Changing a nanobody against a fungal PARP catalytic domain

A helical tyrosine, with a lysine, an isoleucine and an arginine close by, marks the site where a nanobody meets its target, a PARP catalytic domain-containing protein from Aspergillaceae. All structures and binding changes here are computed, not measured.

Target sequence: MFKSEWKHPKTKGKLVSIYVVKNAKNPRLKLRFHGTQRACMIGNGSLQPCDNIECYLCSILKKGFSTNHANAGSMFGAGIYSSVVSSKADIYSRNHHIRSHAHVLILCGVDAGYSVDMKAAGNPGPCDSVEGLTKAEGGQLEYPETVVYDPARIKPLGLVVYTREGWTPR

Starting binder: DVQLQESGGGLVQAGGSLRLSCAASGSIDDFIDVGWWRQAPGKEREFVARIQAGEDPVLADSVKGRFTISIDSAENTLALQMNRLKPEDTAVYYCFANEGITYWGQGTQVTVSS

In silico complex, binder last:
């Protein structure tokens, strides 16, 4: 799943490990990848979430998702963004002030509810989720995005630890 | 914090061209995405264009074929080349940069007279 959903041609992710944080037996949950800021060495041999306020990844693992870091300038508004495409989520994965060769994505379960397809940037109106459509689907995105606006609709289920070919810490 | 400074706005006749520039205090190549939104008086802010790391640029349908977005890594600037301008392109143009937090410039006015 991780490797088969790496779609971007200019980068290459190499899977290291997958860790299950929660058992996702709910068949209504759609699996998505979520990239965020990682400011600790979680995934480098430890799975213990840290207490660093700048580590958004660990905050999500301990407290769940929130909209506190959502940006109104995003194409579909201030929501929680995820993708079925691992390389799309990788764009949002940032190692912040750490020297790790690893990168980490959150594997998420999404309860989409009433979902609206959007071809172009904008406010979706009343809905539980948005699916950003790709160019192949008549939209503007190269790769799909899923947005939820209620944090209760997205749950962290696991961690995906990987490396990027040719990438090194600065 | 990242500071963004737009330049290149002004008054232009319909059919003309302008080039907007956005200078960033941080390295522009390190952002998740960079781009432009615009806001006409009395209207909601409208997406214009973005460059996201590892992807081809995305442009709004209303500007495709007329606008080009690019990064100049040597000058550490984001540019928006606007050709064949129309009166409906009149707006304040805002540069943005996203690194988990989104930063906005103060905006530059573009006015297209008929």

Numbering runs sequentially along each chain, with no antibody scheme. At the start, the binder's CDR1 rests against target Tyr92 and Arg94, its CDR2 reaches His8, Lys88 and Glu142, and its CDR3 and framework meet the target loop around Asn71 and Gly73. Each design is made from the best so far, the incumbent, and compared with it.

P57R replaces a CDR2 proline that only grazes target Lys135. Introducing it lowers the binder's predicted affinity, and the incumbent stays. The variant cannot be placed reliably on the target, so no contacts are available to explain the loss.

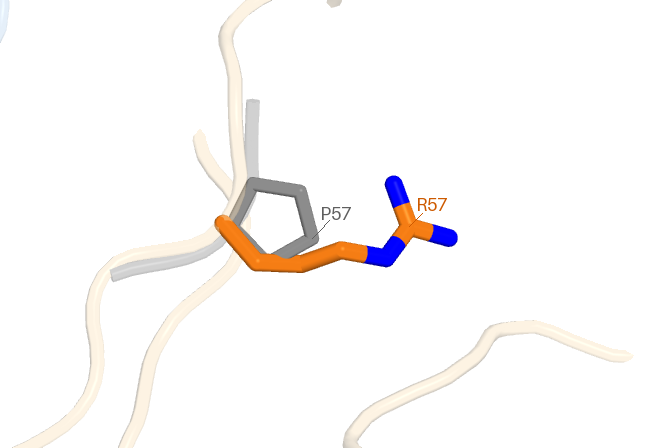
P57R is laid onto the earlier pose, with the old side chain gray and the new one orange; target residues, blue in close-ups, are too distant to draw here. Only one of the repeated predictions is pictured each time, with dashes for its possible hydrogen bonds; a bond that most other predictions lack is treated as absent in the text.

G54Y puts a large ring on a CDR2 glycine that just brushes target His8. This is predicted to make the binder superior to the incumbent, and it is carried forward. Tyr54 lies against target Lys10, Thr11 and Arg164 and hydrogen-bonds to Arg164. Covering surface that glycine cannot reach probably outweighs the contacts lost with target Gln140 and Glu142.

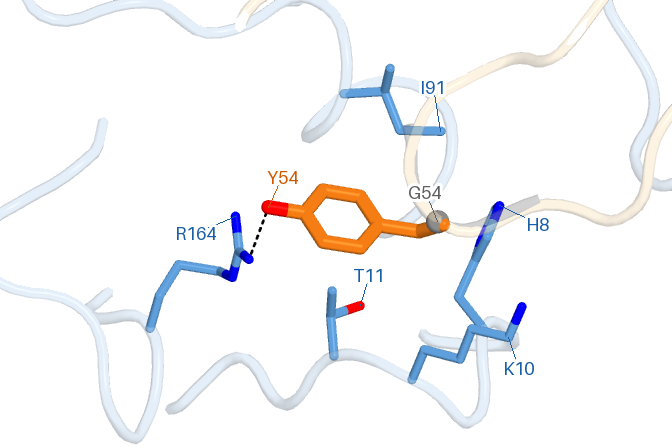
G54Y is shown with target His8, Lys10, Thr11, Ile91 and Arg164.

P57N returns to the binder proline near target Lys135. The computed call is worse, so proline stays. Asn57 finds no lasting partner, and neighboring contacts shift: binder Asp56 gains a salt bridge to target Lys135, while binder Tyr54 leaves target Lys10. Since both replacements lose, proline's rigid backbone may help shape CDR2.

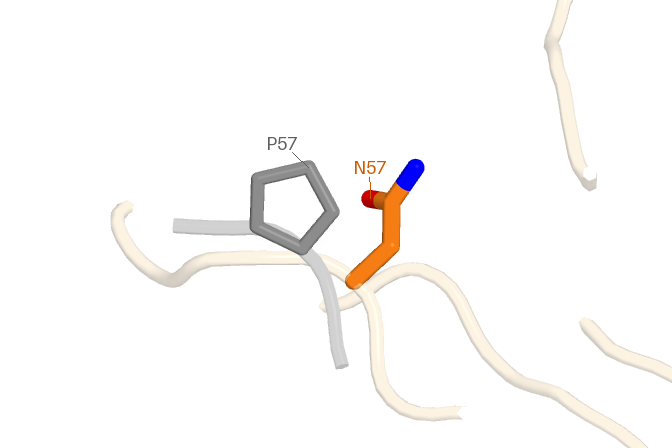
P57N is shown with no target residue near enough to draw.

N98Y and G100F together alter CDR3, where the asparagine skims target Asn71 and Tyr92 and the glycine skims His69. The predicted consequence is greatly strengthened binding, and both changes join the incumbent. Tyr98 rests against target Asn71 and Tyr92 and hydrogen-bonds to the His69 backbone. Phe100 settles among target Thr36, Gln37, Tyr56 and Arg94, while its own backbone bonds to His69. The rings probably fill space that was left open, though this design cannot divide the credit between them.

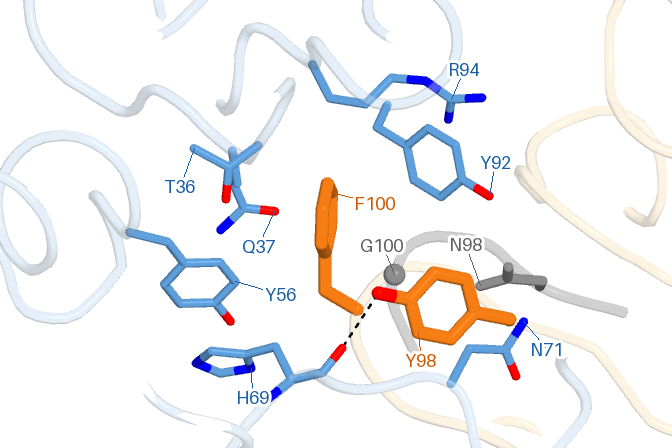
N98Y and G100F are shown with target Thr36, Gln37, Tyr56, His69, Asn71, Tyr92 and Arg94.

A53K changes a CDR2 alanine at the fringe of target Ile91 and Arg94, while T102S trims a CDR3 threonine that hydrogen-bonds to target Asn71 and the Ala72 backbone and leans on Ala72. Predicted binding moves downward, and neither is kept. Lys53 brings a positive charge near target Arg94, and Ser102 retains only the bond to target Ala72. Either repulsion or the lost contacts could be responsible.

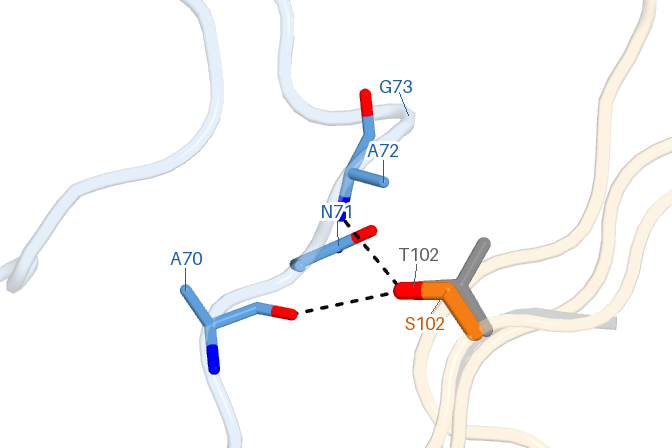
T102S is shown with target Ala70, Asn71, Ala72 and Gly73.

F96R replaces a CDR3 ring lying against target Gly73. Introducing it lowers the modelled affinity, so Phe96 stays. Arg96 still touches that glycine, but binder Trp37 loses its hydrogen bond to the glycine's backbone, and binder Asp33 loses its bond to target Asn71. A flexible, charged chain seems to unsettle the neighbors holding this target loop.

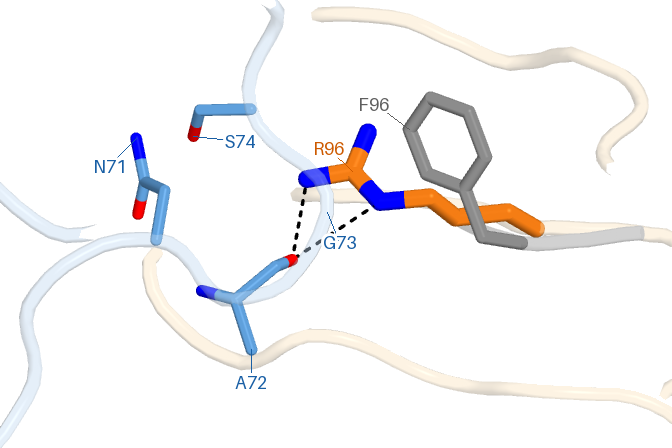
F96R is shown with target Asn71, Ala72, Gly73 and Ser74.

Y98D removes the binder ring that contacts target Asn71 and Tyr92 and bonds to the His69 backbone. The design is predicted to be far inferior to the incumbent and is dropped. Asp98 hydrogen-bonds to target Asn71 but replaces neither the packing nor the backbone bond. This single change shows that position 98 matters in its own right, probably because it needs reach and a broad face.

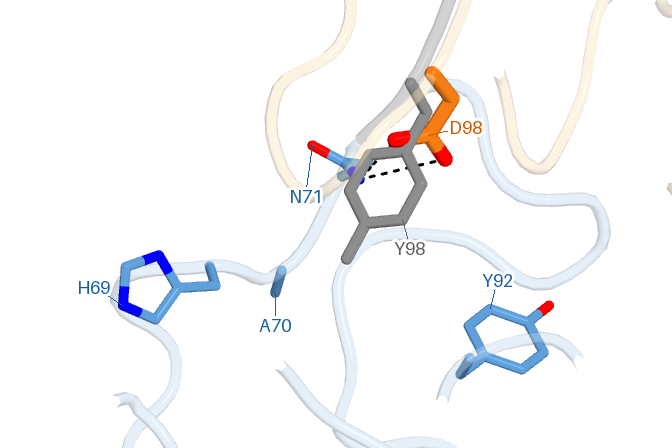
Y98D is shown with target His69, Ala70, Asn71 and Tyr92.

Y54L and F100R replace two binder rings. Tyr54 now touches target Thr11 and bonds to Arg164, and Phe100 occupies the pocket of target Thr36, Gln37, Tyr56 and Arg94. The computed call is far worse, and both rings stay. Leu54 keeps target Thr11 but lacks a hydroxyl for the hydrogen bond, while Arg100 keeps only target Tyr56. A positive charge probably sits poorly near target Arg94, but the two effects cannot be separated.

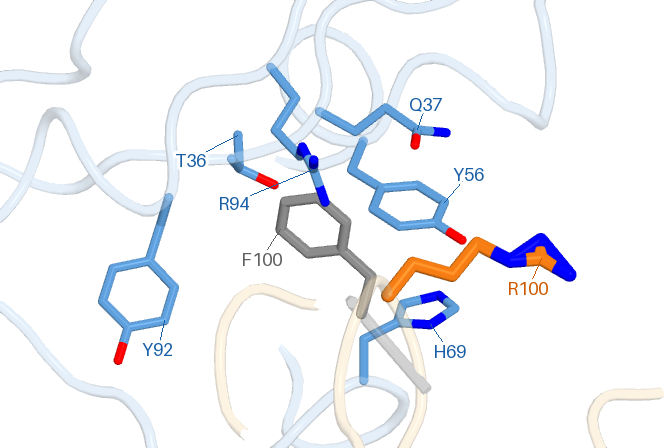
F100R is shown with target Thr36, Gln37, Tyr56, His69, Tyr92 and Arg94.

D56S and Y98S introduce serines into CDR2 and CDR3. Binder Asp56 bonds through its backbone to target Glu142, lying against it despite their like charges, and binder Tyr98 spans target His69, Asn71 and Tyr92. The expected consequence is greatly weakened binding, and the pair is discarded. Ser56 removes the repulsion and adds a bond to target Glu142. Ser98 holds only target Asn71, and neighboring CDR3 bonds to target His69 and Ala72 disappear. The resemblance to Y98D suggests that the missing ring is the main cost, leaving the value of D56S unknown.

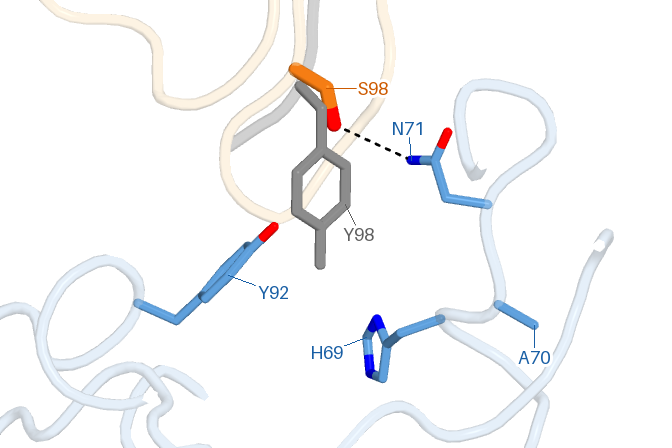
Y98S is shown with target His69, Ala70, Asn71 and Tyr92.

F96Y adds a hydroxyl to the binder ring beside target Gly73. Predicted binding moves in neither direction to any real degree, so the incumbent stands. Tyr96 keeps the packing and gains a hydrogen bond to that glycine's backbone. Such a bond may only repay the cost of taking the hydroxyl out of water.

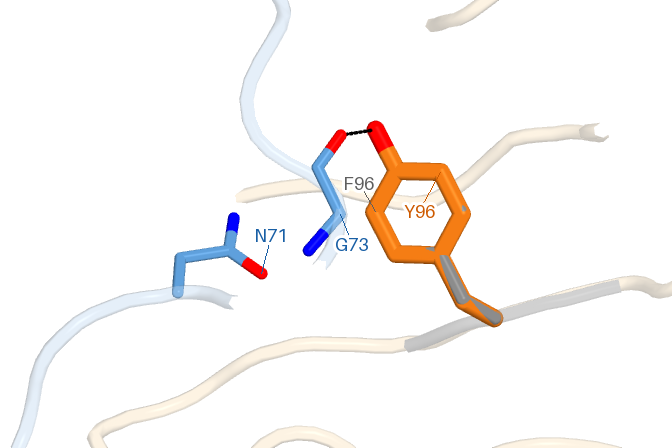
F96Y is shown with target Asn71 and Gly73.

F100Q swaps the binder ring among target Thr36, Gln37, Tyr56 and Arg94 for an amide. Introducing it sharply lowers predicted affinity, and it is not kept. Gln100 bonds to target Gln37 and touches Gln37 and Tyr56, but loses Thr36, Arg94 and the backbone bond to His69. A new polar contact is apparently a poor trade for filling the pocket.

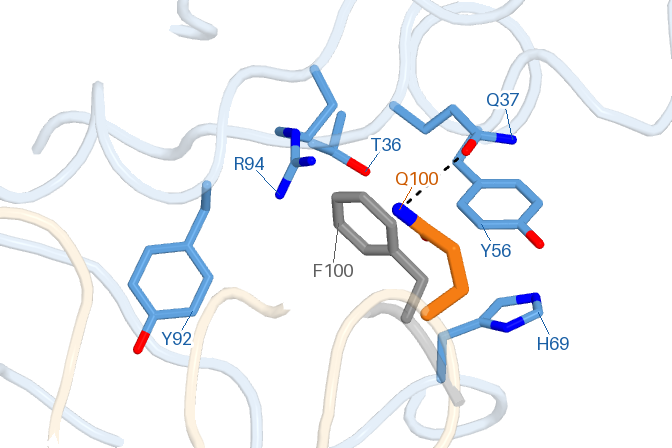
F100Q is shown with target Thr36, Gln37, Tyr56, His69, Tyr92 and Arg94.

L59I changes a CDR2 leucine whose backbone bonds to target Gln140. The design is modelled as on par with the incumbent, which stays. Ile59 makes only glancing contact with that glutamine, suggesting that the backbone bond contributes little.

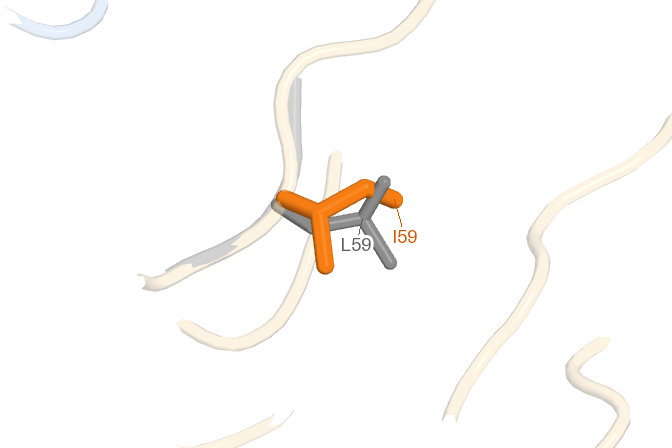
L59I is shown with no target residue within drawing distance.

Q52L replaces a CDR2 glutamine that hydrogen-bonds to target Lys88 and Tyr92 and touches Ile91. The computed call is better, and this becomes the incumbent. Leu52 gives up the bonds and nestles against all three helical residues, while binder Arg50 regains contact with target Met75. The lysine's carbon chain, the isoleucine and the tyrosine ring offer a largely nonpolar surface, which probably suits leucine better than an amide.

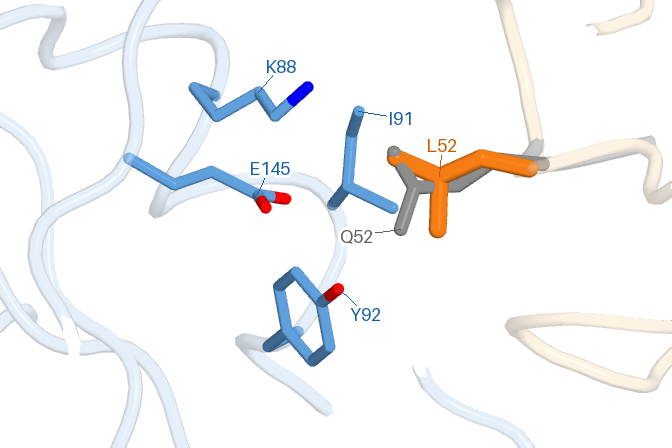
Q52L is shown with target Lys88, Ile91, Tyr92 and Glu145.

F100M substitutes a flexible hydrophobic chain for the binder ring contacting target Thr36, Gln37, Tyr56 and Arg94. The predicted consequence is weakened binding, so Phe100 remains. Met100 reaches the same residues but loses the backbone bond to target His69. The loss is milder than with glutamine, suggesting that nonpolar bulk does part of the job and a flat, rigid shape does more.

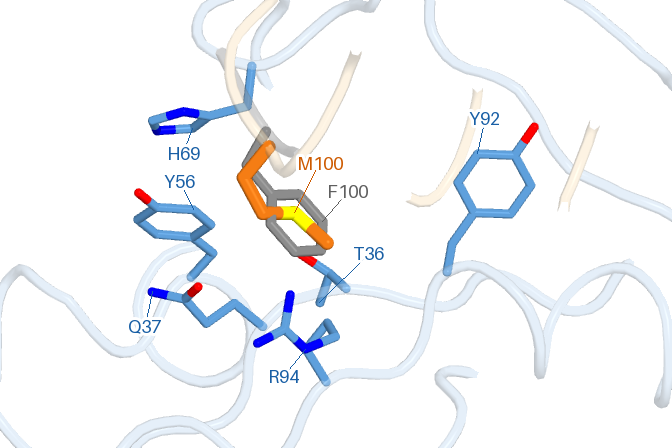
F100M is shown with target Thr36, Gln37, Tyr56, His69, Tyr92 and Arg94.

T102I removes the binder hydroxyl that bonds to target Asn71 and the Ala72 backbone. Modelled binding moves downward, and threonine is retained. Ile102 still rests on target Ala72 but makes neither bond. Unlike the helix facing binder Leu52, this stretch of loop seems to need a polar partner.

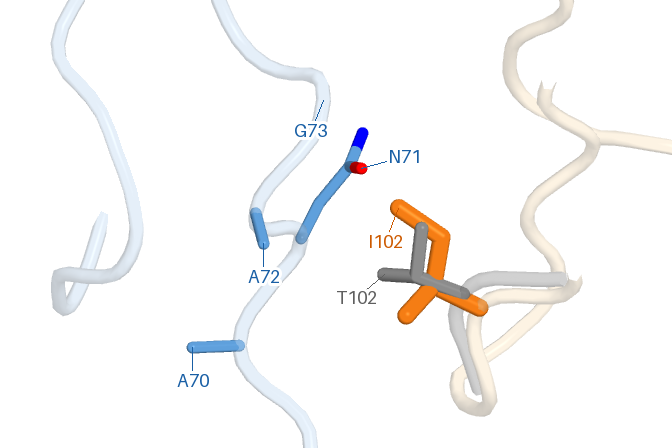
T102I is shown with target Ala70, Asn71, Ala72 and Gly73.

V58L lengthens a CDR2 side chain touching target Met75 and Gln140. Introducing it leaves predicted affinity about the same, so valine stays. Leu58 also reaches target Leu141, and binder Asp56 gains a salt bridge to target Lys10, but binder Arg50 loses target Met75. The gains and loss may cancel.

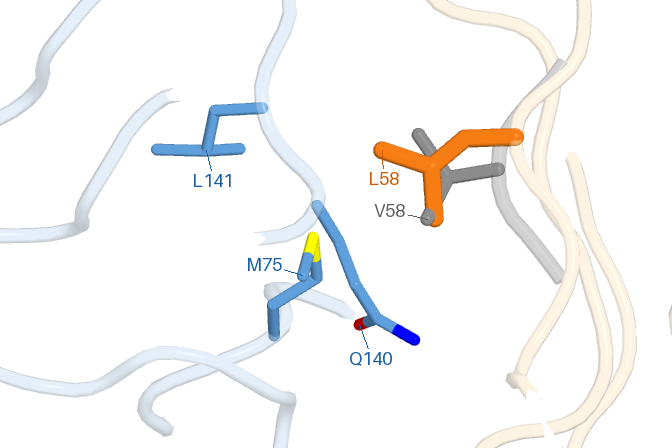
V58L is shown with target Met75, Gln140 and Leu141.

E55Y replaces a CDR2 glutamate that forms a salt bridge with target Lys88, hydrogen-bonds to His8 and lies against Ile91 and the like-charged Glu142. The design is predicted to be far inferior to the incumbent and is set aside. Tyr55 keeps the packing and adds target Tyr143, but loses the salt bridge and hydrogen bond. Binder Tyr54 also lets go of target Thr11 and Arg164. The carboxylate probably anchors this part of CDR2 in a way that extra surface cannot.

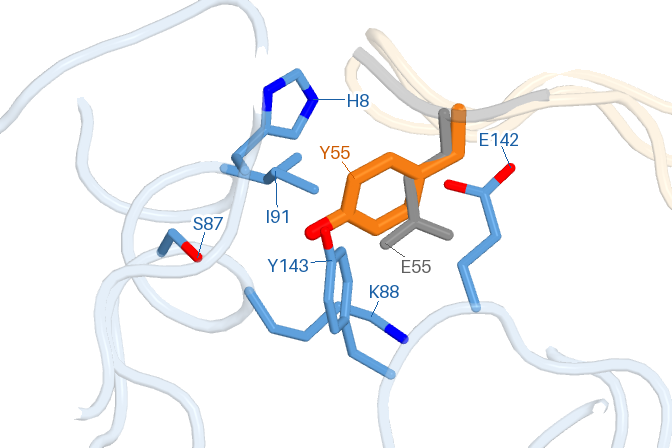
E55Y is shown with target His8, Ser87, Lys88, Ile91, Glu142 and Tyr143.

E55A cuts back the binder glutamate paired with target Lys88 and His8, while F100Y adds a hydroxyl to the ring in the pocket by target Tyr56. The computed call is far worse, and neither is adopted. Ala55 scarcely reaches target His8, and binder Tyr54 again loses its bond to target Arg164. Tyr100 keeps the pocket contacts and adds bonds to the backbones of target Tyr92 and Arg94. Given E55Y, the missing glutamate is the likelier cause, but F100Y is untested alone.

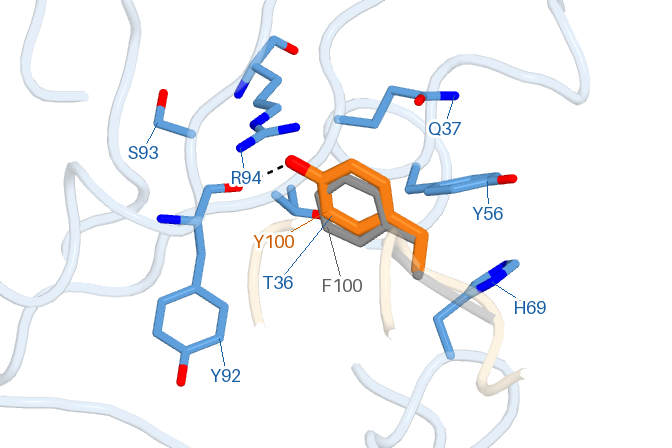
F100Y is shown with target Thr36, Gln37, Tyr56, His69, Tyr92, Ser93 and Arg94.

The best design overall carries Q52L, G54Y, N98Y and G100F. It is predicted to bind far better than the start, and its interface is modelled with confidence.

Final binder: DVQLQESGGGLVQAGGSLRLSCAASGSIDDFIDVGWWRQAPGKEREFVARILAYEDPVLADSVKGRFTISIDSAENTLALQMNRLKPEDTAVYYCFAYEFITYWGQGTQVTVSS

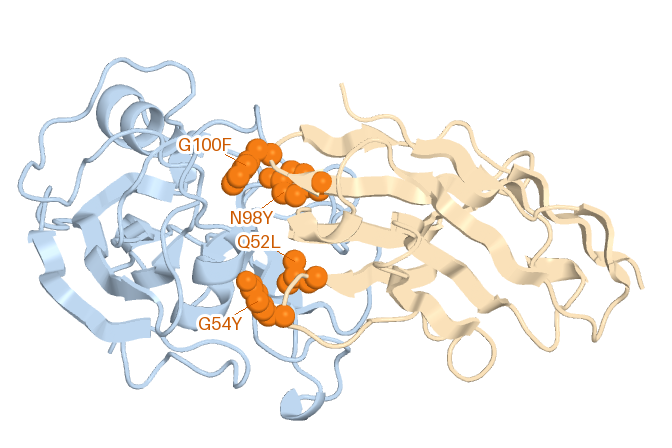
The final complex shows the target in pale blue and the binder in pale orange, with side chains that differ from the start as orange spheres.

Against this target, the predictions favor two aromatic residues in the binder's CDR3: Tyr98 to span target His69, Asn71 and Tyr92, and Phe100 to fill the pocket of target Thr36, Gln37, Tyr56 and Arg94. In CDR2 they favor Glu55 to pair with target Lys88 and His8, nonpolar Leu52 against the target helix, and Tyr54 to reach target Thr11 and Arg164. Supporting these are binder Thr102, whose hydroxyl holds the target loop, an aromatic ring at binder position 96, and Pro57. Binder positions 58 and 59 tolerate the conservative swaps tried.

The predictions disfavor short polar side chains at binder position 98, polar or flexible ones at 100, arginine at 96, and removal of the carboxylate at 55 or the hydroxyl at 102. Positive charge near target Arg94 is also suspect, though it appears only in paired changes. Overall, they favor filling the target's open surfaces with well-fitting hydrophobic groups while keeping the polar contacts of binder Glu55 and Thr102.